# Side-chain choices in a minibinder against Helcococcus GrpE

The surface covered by this binder was a long, mostly helical stretch of GrpE from Helcococcus. Isoleucine, leucine, valine and phenylalanine formed a hydrophobic strip down its middle, with polar and charged side chains along the edges. The 63-residue minibinder laid two helices against it.

Target sequence: MKKDKNKETIEKDLEKESEEEVAEETKNEESSKNSEEEIKEESSSNENEESVDENAKLKDSLLRLQADFSNYKRRVEKEKADIHKYAAESIITKLLPVLDNFDRAFKEVQEEDKEDAFTKGIELIRQDLDKILVQEGLEVIESDNQKFDANLHHAVFMEENDEVESEHIIETFQKGYKLKDKVIRPAMVKVSK

Starting binder sequence: SKEDKRKELEDMDKDIKADAKDIIKDLKEAAKKGPKIIKVIYPKMKRLIKKFKAFVKVLRKLQ

Computed backbone of the complex, before any changes:
Amino acid sequence: MKKDKNKETIEKDLEKESEEEVAEETKNEESSKNSEEEIKEESSSNENEESVDENAKLKDSLLRLQADFSNYKRRVEKEKADIHKYAAESIITKLLPVLDNFDRAFKEVQEEDKEDAFTKGIELIRQDLDKILVQEGLEVIESDNQKFDANLHHAVFMEENDEVESEHIIETFQKGYKLKDKVIRPAMVKVSK
Amino acid sequence: SKEDKRKELEDMDKDIKADAKDIIKDLKEAAKKGPKIIKVIYPKMKRLIKKFKAFVKVLRKLQ
């Protein structure tokens, strides 16, 4: 609601600015006509050159306006394509904790309960959720046994470790995810110093 | 209209996010309460998946 009202207000302001610019051009034309009267006393050839110059100025102004509009259209089309490409990002980001809490709950299921039909049914629906998210472009960020990459990972702890090479990931505390090559949540990791 | 579909997407977004919060709450309790809470989670997950698929369909119609 509030954003739609603000958008309409901005559009009205732009229209008013265009009208004001036209009005100022009209005033400038009146000044030019006074100058043209003085020039007319000098030469007819100058009058023809001024008329051709005014056509060239108008043509240049039209070409600049067309270029400005073309640049605006290109920018809007790019913004629209970006919105379309990542339109589901907000929802998918809010679904990541569903995945996290599912994994936690299943770690805590006792072995005898794992054979229960409802537990198996829940695992299948969890897999269905994975399937639809992957279809939309969701990918898990690889972190186990990887070199730390600040673009993909967030180091929660740094620790000296003789068995793991420096700047490599010792452990993943929380999975990270990308959506269509955009990192929507980095992996939370422990890194060897 | 495209504006009507944008409004529909906004409503679906809110609905899906609310369902996700509810499921997360149940999943956190599942470790404590065991199999009984799983019966409650399953139909909520089915609804969430259905709603998300519908959201994607509406989103693709804006193309």
């Amino acid at each position: 609601m509030k954003k739609d009202k603000n958008k309409e207000t901005i559009e009205k302001d732009l229209e008013k600015e265009s009208e004001e610019e036209v009005a100022e051009e009209t005033k400038n034309e009146e000044s030019s006509k006074n100058s043209e009267e003085e020039i007319k006393e000098e030469s007819s050839s100058n009058e023809n050159e001024e008329s051709v110059d005014e056509n060239a100025k108008l043509k240049d102004s039209l070409l600049r306006l067309q270029a400005d509009f073309s640049n605006y259209k290109r920018r809007v089309e790019k913004e629209k394509a970006d919105i379309h490409k990542y339109a589901a990002e907000s929802i998918i980001t809010k679904l990541l904790p569903v995945l996290d809490n599912f994994d936690r709950a299943f770690k805590e299921v006792q072995e005898e309960d794992k054979e229960d039909a409802f537990t198996k049914g829940i695992e299948l629906i969890r897999q269905d959720l994975d399937k639809i998210l992957v279809q939309e472009g969701l990918e898990v960020i690889e972190s186990d046994n990887q070199k730390f990459d600040a673009n993909l990972h967030h180091a929660v702890f740094m620790e000296e470790n003789d068995e793991v090479e420096s700047e490599h990931i010792i452990e993943t505390f929380q999975k990270g995810y990308k959506l269509k090559d955009k990192v929507i949540r980095p992996a939370m990791v422990k890194v060897s110093k | 209209s495209k504006e009507d579909k944008r409004k529909e997407l906004e409503d679906m977004d809110k609905d899906i996010k609310a369902d996700a919060k509810d499921i997360i709450k149940d999943l956190k309790e599942a470790a404590k309460k065991g199999p009984k809470i799983i019966k409650v989670i399953y139909p909520k997950m089915k609804r969430l998946i259905k709603k998300f698929k519908a959201f994607v369909k509406v989103l693709r119609k804006l193309q």

The structures and binding effects described here are plausible, but all were computed and none measured. Each design was made from the template, meaning the best design up to that point, and compared with it. All mutations were in the binder, and every residue numbered above 63 belongs to GrpE.

## Design 1: F55M

Phe55, on the binder's second helix, rested against the target's Ala88 and Ile91. Replacing it with methionine was predicted to destabilize the complex greatly. The mutant could not be placed reliably on GrpE, so its contacts were unknown. The rigid ring may have provided support that a flexible chain could not.

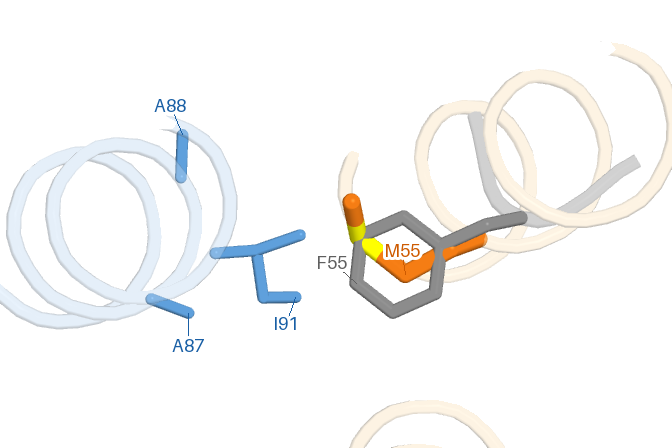
F55M beside Ala87, Ala88 and Ile91, with the old side chain in gray, the new one in orange and target residues in blue. Here and below, any dashes link polar atoms that lie close in one sampled model; the text follows the consensus of the predictions, so the two can differ.

## Design 2: I24V

On the first helix, Ile24 touched the target's Pro97 and Val98. With valine in its place, computed binding went up sharply, and this design became the template. Valine met the same two residues, so the contacts alone did not explain the gain. Losing one carbon may have let the helix settle more comfortably in a tight space.

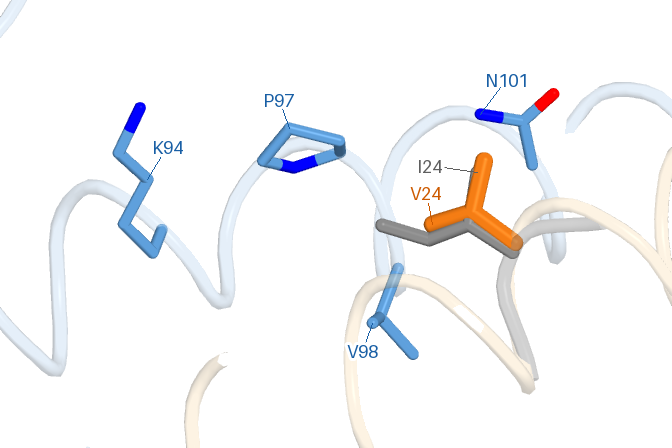
I24V with target residues Lys94, Pro97, Val98 and Asn101.

## Design 3: I41V/L59K

This pair shortened Ile41, which touched the target's Ile122, and put lysine in place of Leu59, which lay against Ala87. The design came out behind in the prediction. Val41 had no consistent partner on GrpE, while Lys59 still reached Ala87. Either the lost hydrophobic contact or the new charge beside a nonpolar residue could have been responsible.

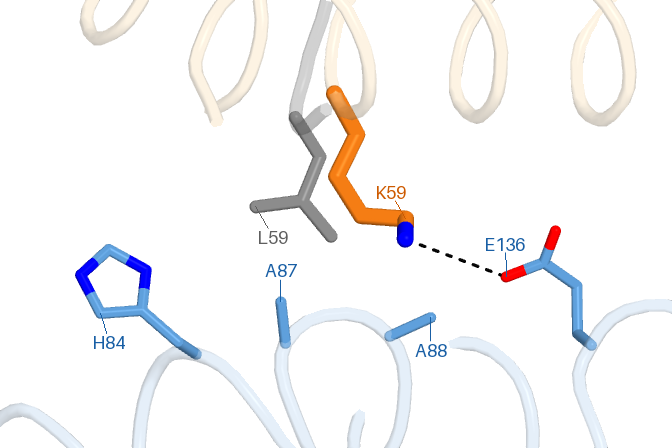
L59K near the target's His84, Ala87, Ala88 and Glu136.

## Design 4: V24L/L59R

Val24, seated on the target's Pro97 and Val98, became leucine, and Leu59, next to Ala87, became arginine. Together they were predicted to diminish binding severely.

Both kept their partners, and Leu24 also reached Asn101. However, the binder's Lys28 lost Asn101, Met45 lost Val98, and Phe52 traded Leu95 for Ala88. Leucine may have crowded the interface, although its effect could not be separated from that of arginine.

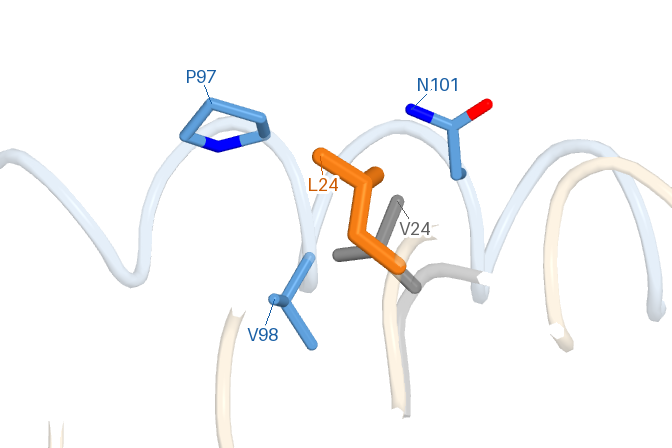
V24L against the target's Pro97, Val98 and Asn101.

## Design 5: A31K

Ala31, on the first helix, only grazed the target's Glu108. When it became lysine, computed binding went down. Despite the opposite charges, no salt bridge formed and the contact stayed marginal. Farther away, the binder's Phe55 lost Ala88 and Leu59 lost Ala87, suggesting that lysine disturbed the fit without adding anything locally.

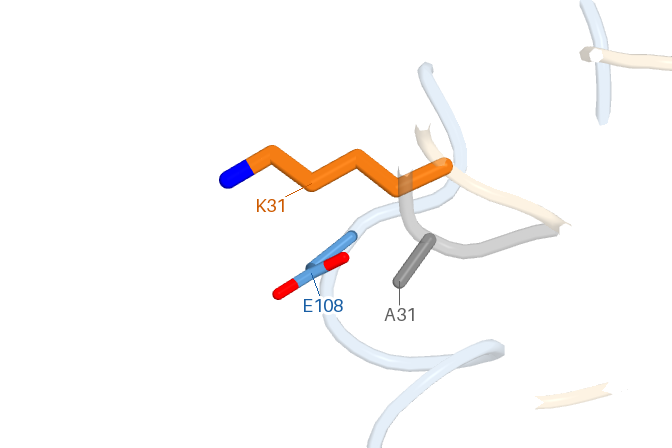
A31K and the target's Glu108.

## Design 6: I16K/Y42L

Lysine replaced Ile16, which touched the target's Ile91, and leucine replaced Tyr42, which covered Gly121, Ile122 and Ile125. The result came out far behind in the prediction, with no dependable bound arrangement to inspect. A charge facing Ile91 would probably be costly, as might removing a flat ring from the surface over glycine, but neither mutation was tried alone.

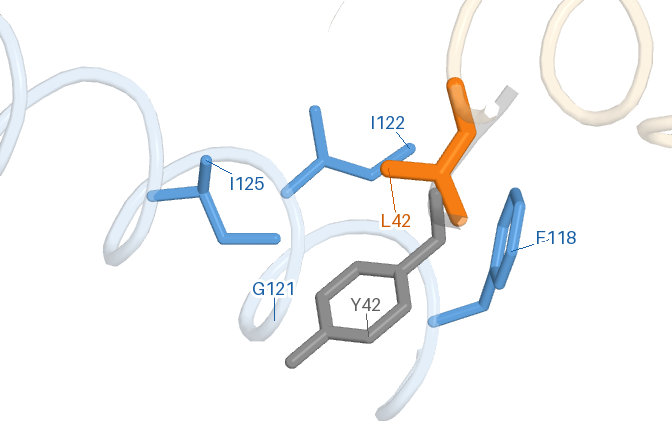
Y42L with the target's Phe118, Gly121, Ile122 and Ile125.

## Design 7: V56Y

Val56, on the second helix, lay against the target's Glu136. Tyrosine here was predicted to destabilize the complex substantially. It kept Glu136 and added Ala88, but along the same helix Met45 lost Leu129, Ile49 lost Asp128 and Phe52 lost Glu136. The stiff, bulky ring may have propped the helix away from GrpE.

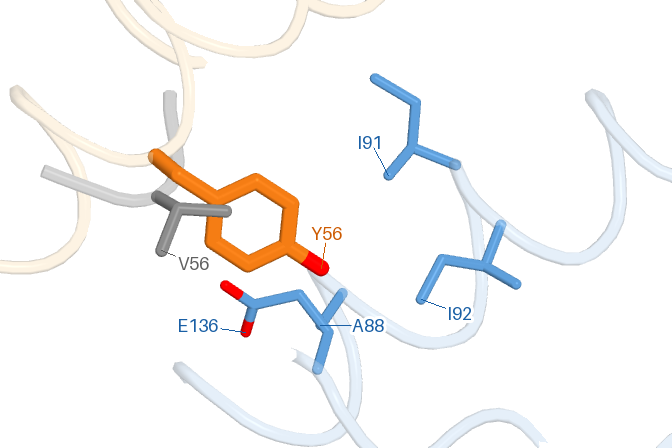
V56Y among target residues Ala88, Ile91, Ile92 and Glu136.

## Design 8: F52W

Phe52 occupied a broad patch formed by the target's Ile91, Ile92, Leu95, Ile132, Leu133 and Glu136. Enlarging it to tryptophan sent computed binding steeply down. The new ring retained every partner except Leu95. It may have been too large to seat properly against that part of the hydrophobic strip.

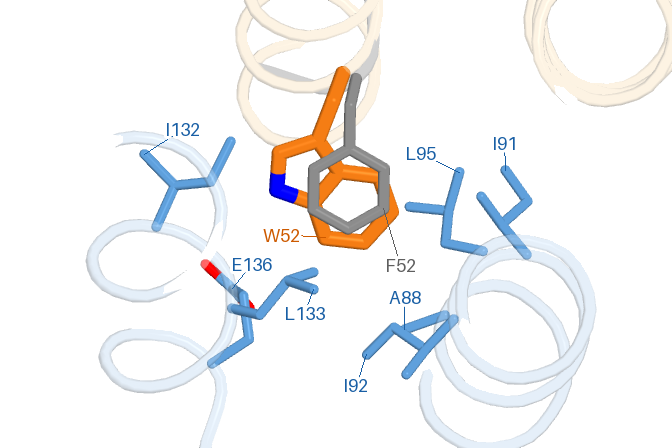
F52W surrounded by target residues including Ile91, Ile92, Leu95, Ile132 and Leu133.

## Design 9: Q63F

The binder's terminal residue, Gln63, lay beyond the second helix and touched the target's His84. A phenylalanine there was predicted to diminish binding greatly. It contacted both Ile83 and His84, while the binder's Phe55 lost Ala88. These modest changes did not account for so large an effect.

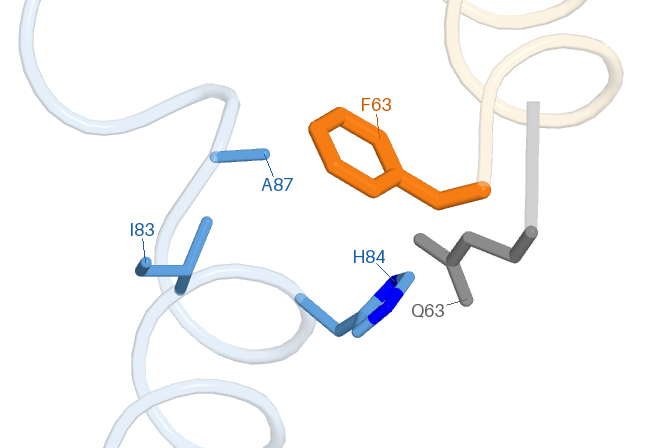
Q63F beside the target's Ile83, His84 and Ala87.

## Design 10: F52I

Isoleucine replaced Phe52, whose ring spanned from the target's Ile91, Ile92 and Leu95 across to Ile132, Leu133 and Glu136. In the prediction, this design came out far behind. Only Leu95 remained in contact with the new side chain, and the binder's Met45, Ile49 and Phe55 lost Leu129, Asp128 and Ala88, respectively. Isoleucine, which branches close to the backbone, probably had the wrong shape to bridge the patch.

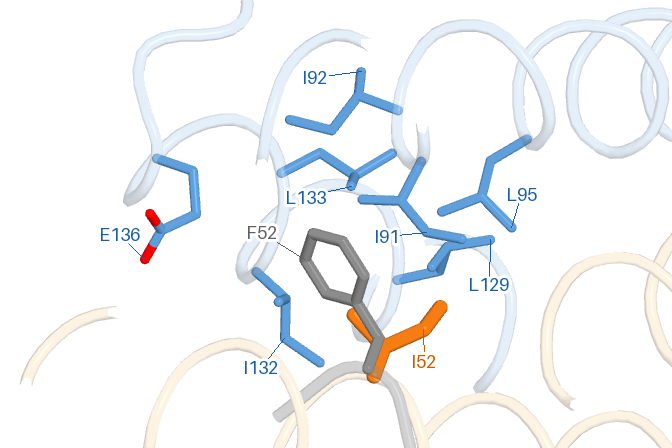
F52I with target residues including Ile91, Leu95, Leu129 and Ile132.

## Design 11: V56M

Val56, whose target partner was Glu136, was changed to methionine. The mutation was predicted to boost binding and joined I24V in the template.

Met56 reached Ala88 as well as Glu136, although the binder's Phe55 lost Ala88 and Lys53 lost Ile132. Tyrosine had reached the same pair, so the difference probably lay in flexibility: methionine could fill the space while leaving the contacts of Met45, Ile49 and Phe52 intact.

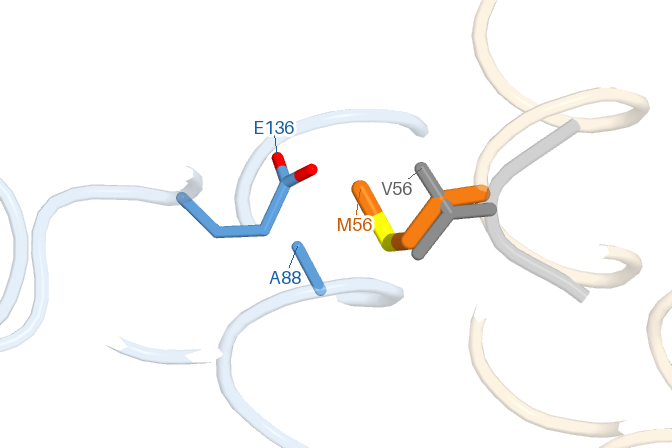
V56M with the target's Ala88 and Glu136.

## Design 12: A20L

Ala20, on the first helix, made only glancing contact with the target's Lys94, Leu95 and Val98. Substituting leucine was predicted to destabilize the complex strongly.

Leu20 pressed against Lys94 and Leu95, and the binder shifted on GrpE. Its Ile23 and Leu27 gained Val98 and Lys53 regained Ile132, but Met45 lost Leu129 and Leu48 lost Leu95. The space around alanine was apparently too small to take leucine without moving the helices.

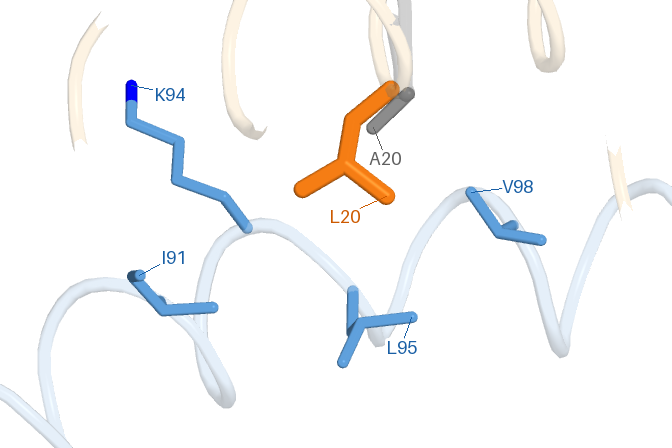
A20L facing the target's Ile91, Lys94, Leu95 and Val98.

## Design 13: L59M

In the current template, Leu59 contacted the target's His84, Ala87 and Ala88. Computed binding went down when methionine took its place. Met59 held His84 and Ala88 but missed Ala87, suggesting that leucine's forked tip covered these small side chains better than an unbranched chain did.

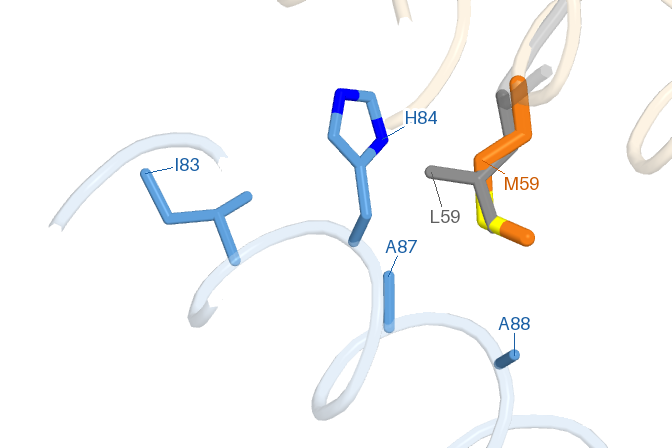
L59M near target residues Ile83, His84, Ala87 and Ala88.

## Design 14: L59V

Leu59 was next shortened to valine at the same site over the target's His84, Ala87 and Ala88. This was predicted to diminish binding. Val59 merely brushed His84, and the binder's distant Ile41 lost Ile122. Valine was probably too short to reach the alanines.

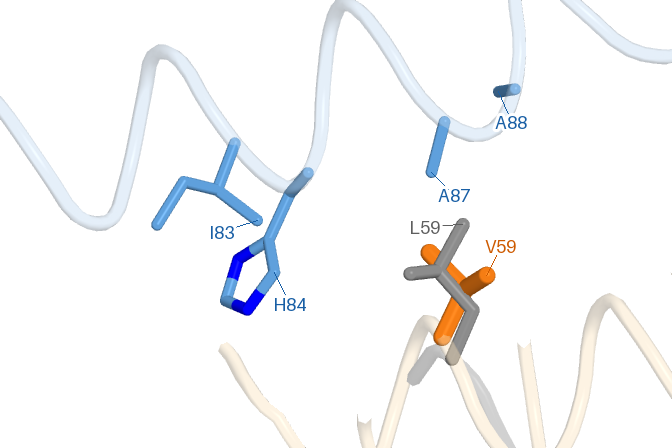
L59V opposite the target's Ile83, His84, Ala87 and Ala88.

## Design 15: K17S/F52Y

Serine replaced Lys17, which hydrogen-bonded to the target's Ser90 and lay along Ile91 and Lys94. Tyrosine replaced Phe52 in the broad patch around Leu95 and Ile132. Computed binding stayed about level, and the template was retained.

Ser17 scarcely reached Lys94, which now formed a salt bridge with the binder's Asp13. Tyr52 kept Leu95, Ile132 and Leu133 but gave up Ile91, Ile92 and Glu136. The new salt bridge may have offset those losses.

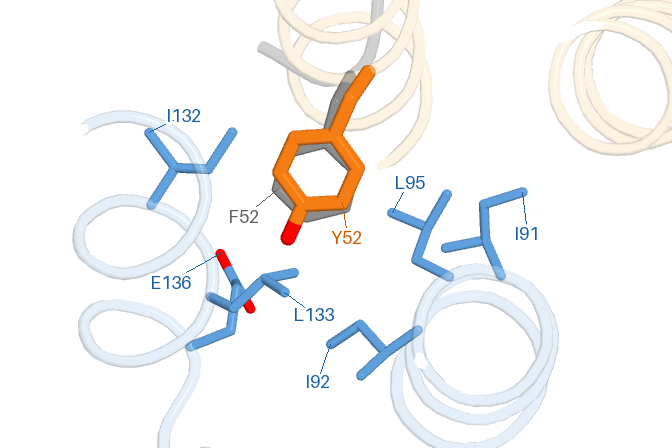
F52Y among the target's Ile91, Ile92, Leu95, Ile132, Leu133 and Glu136.

## Design 16: I38F/F52L

Ile38, early in the second helix and touching the target's Phe118 and Ile122, became phenylalanine. Phe52, spread over Leu95, Ile132 and their neighbors, became leucine. The pair was predicted to stabilize the complex, and both mutations entered the template.

Phe38 kept the old partners and added Val109 and Thr119, while the binder's nearby Pro35 gained Asp113 and Asp116. Leu52 held only Leu95 and Ile132. Elsewhere, Lys53 picked up Ile132 and Met45 lost Val98. Wider coverage around Phe38 may have outweighed the smaller footprint of Leu52, but neither mutation was isolated.

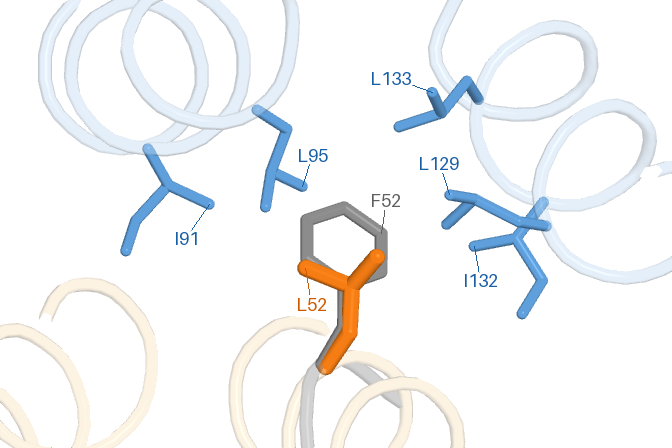
F52L near the target's Ile91, Leu95, Leu129, Ile132 and Leu133, with the old binder superimposed on the new pose.

## Design 17: K17G/M56L

Glycine removed the Lys17 side chain that met the target's Ser90, Ile91 and Lys94. Leucine replaced Met56, which by now touched Ile92 and Glu136. The design came out roughly even in the prediction and was not carried forward.

Gly17 only skimmed Lys94, and Leu56 kept just Glu136. The binder's Ile49 lost Ile132, and Leu59 lost a backbone hydrogen bond to His84. Its Asp13 may again have compensated, this time through a hydrogen bond to Ser90 as well as a salt bridge with Lys94.

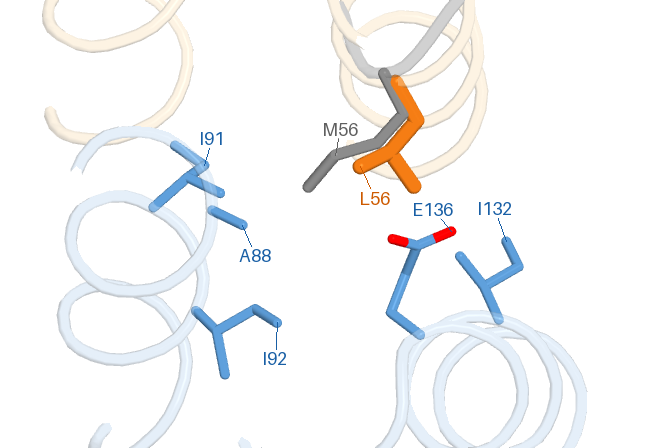
M56L with target residues Ala88, Ile91, Ile92, Ile132 and Glu136.

## Design 18: E10K/M56L

Glu10, which had no lasting contact with GrpE, became lysine, while Met56, against the target's Ile92 and Glu136, again became leucine. Predicted binding was essentially unchanged, so the template stood. Lys10 remained off the interface, and Leu56 touched Glu136 alone. The simplest reading was that both mutations were tolerated, although opposing effects could have cancelled.

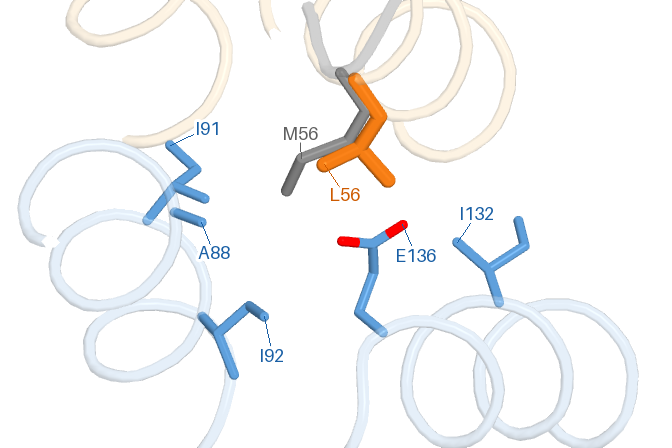
M56L beside the target's Ala88, Ile91, Ile92, Ile132 and Glu136.

## The combined design: I24V/I38F/F52L/V56M

Design 16 was the best overall. With these four mutations it came out far ahead of the starting binder in the prediction, and its interface was modelled with confidence.

Final binder sequence: SKEDKRKELEDMDKDIKADAKDIVKDLKEAAKKGPKIFKVIYPKMKRLIKKLKAFMKVLRKLQ

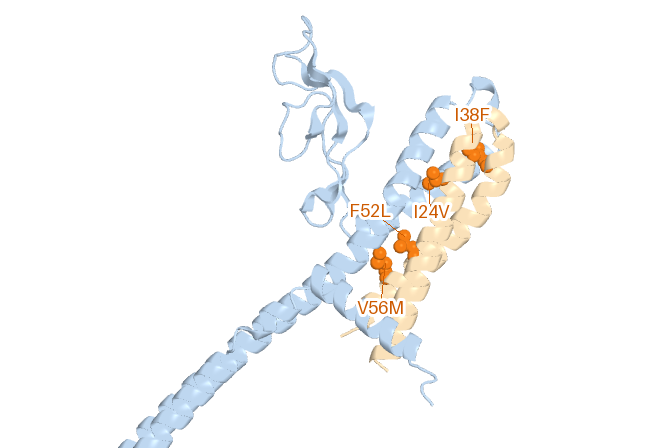
The whole final complex, with GrpE in pale blue, the binder in pale orange and the side chains of I24V/I38F/F52L/V56M as orange spheres.

## What the predictions favored on GrpE

The predictions favored closely fitted hydrophobic side chains, most of them on the binder's second helix. Phe38 and Tyr42 covered the target from Phe118 to Ile125, while Met45, Leu48 and Ile49 filled the middle of the site. At position 52, the workable residues all touched both Leu95 and Ile132 of GrpE: phenylalanine, and tyrosine or leucine when accompanied by another mutation. Farther along, the preferred residues were phenylalanine at 55, methionine or probably leucine at 56, and leucine at 59. The binder's Arg60 formed a salt bridge with Glu136 but was never varied.

On the first helix, computed binding favored small side chains facing the target's Lys94 to Val98, namely alanine at 20 and valine at 24. Ile16 supplied a hydrophobic partner for GrpE's Ile91. Positions 10 and 17 appeared more permissive, though they were changed only in paired mutations.

The choices to avoid, by these predictions, were leucine at 20, lysine at 31, tryptophan or isoleucine at 52, and aromatic rings at 56 or 63. Positive charges at 16 and 59 were also suspect, on the evidence of paired mutations. Larger side chains often gained a local contact while costing others along the helices, so the predictions favored added bulk only where the rest of the binder could stay seated on the hydrophobic strip.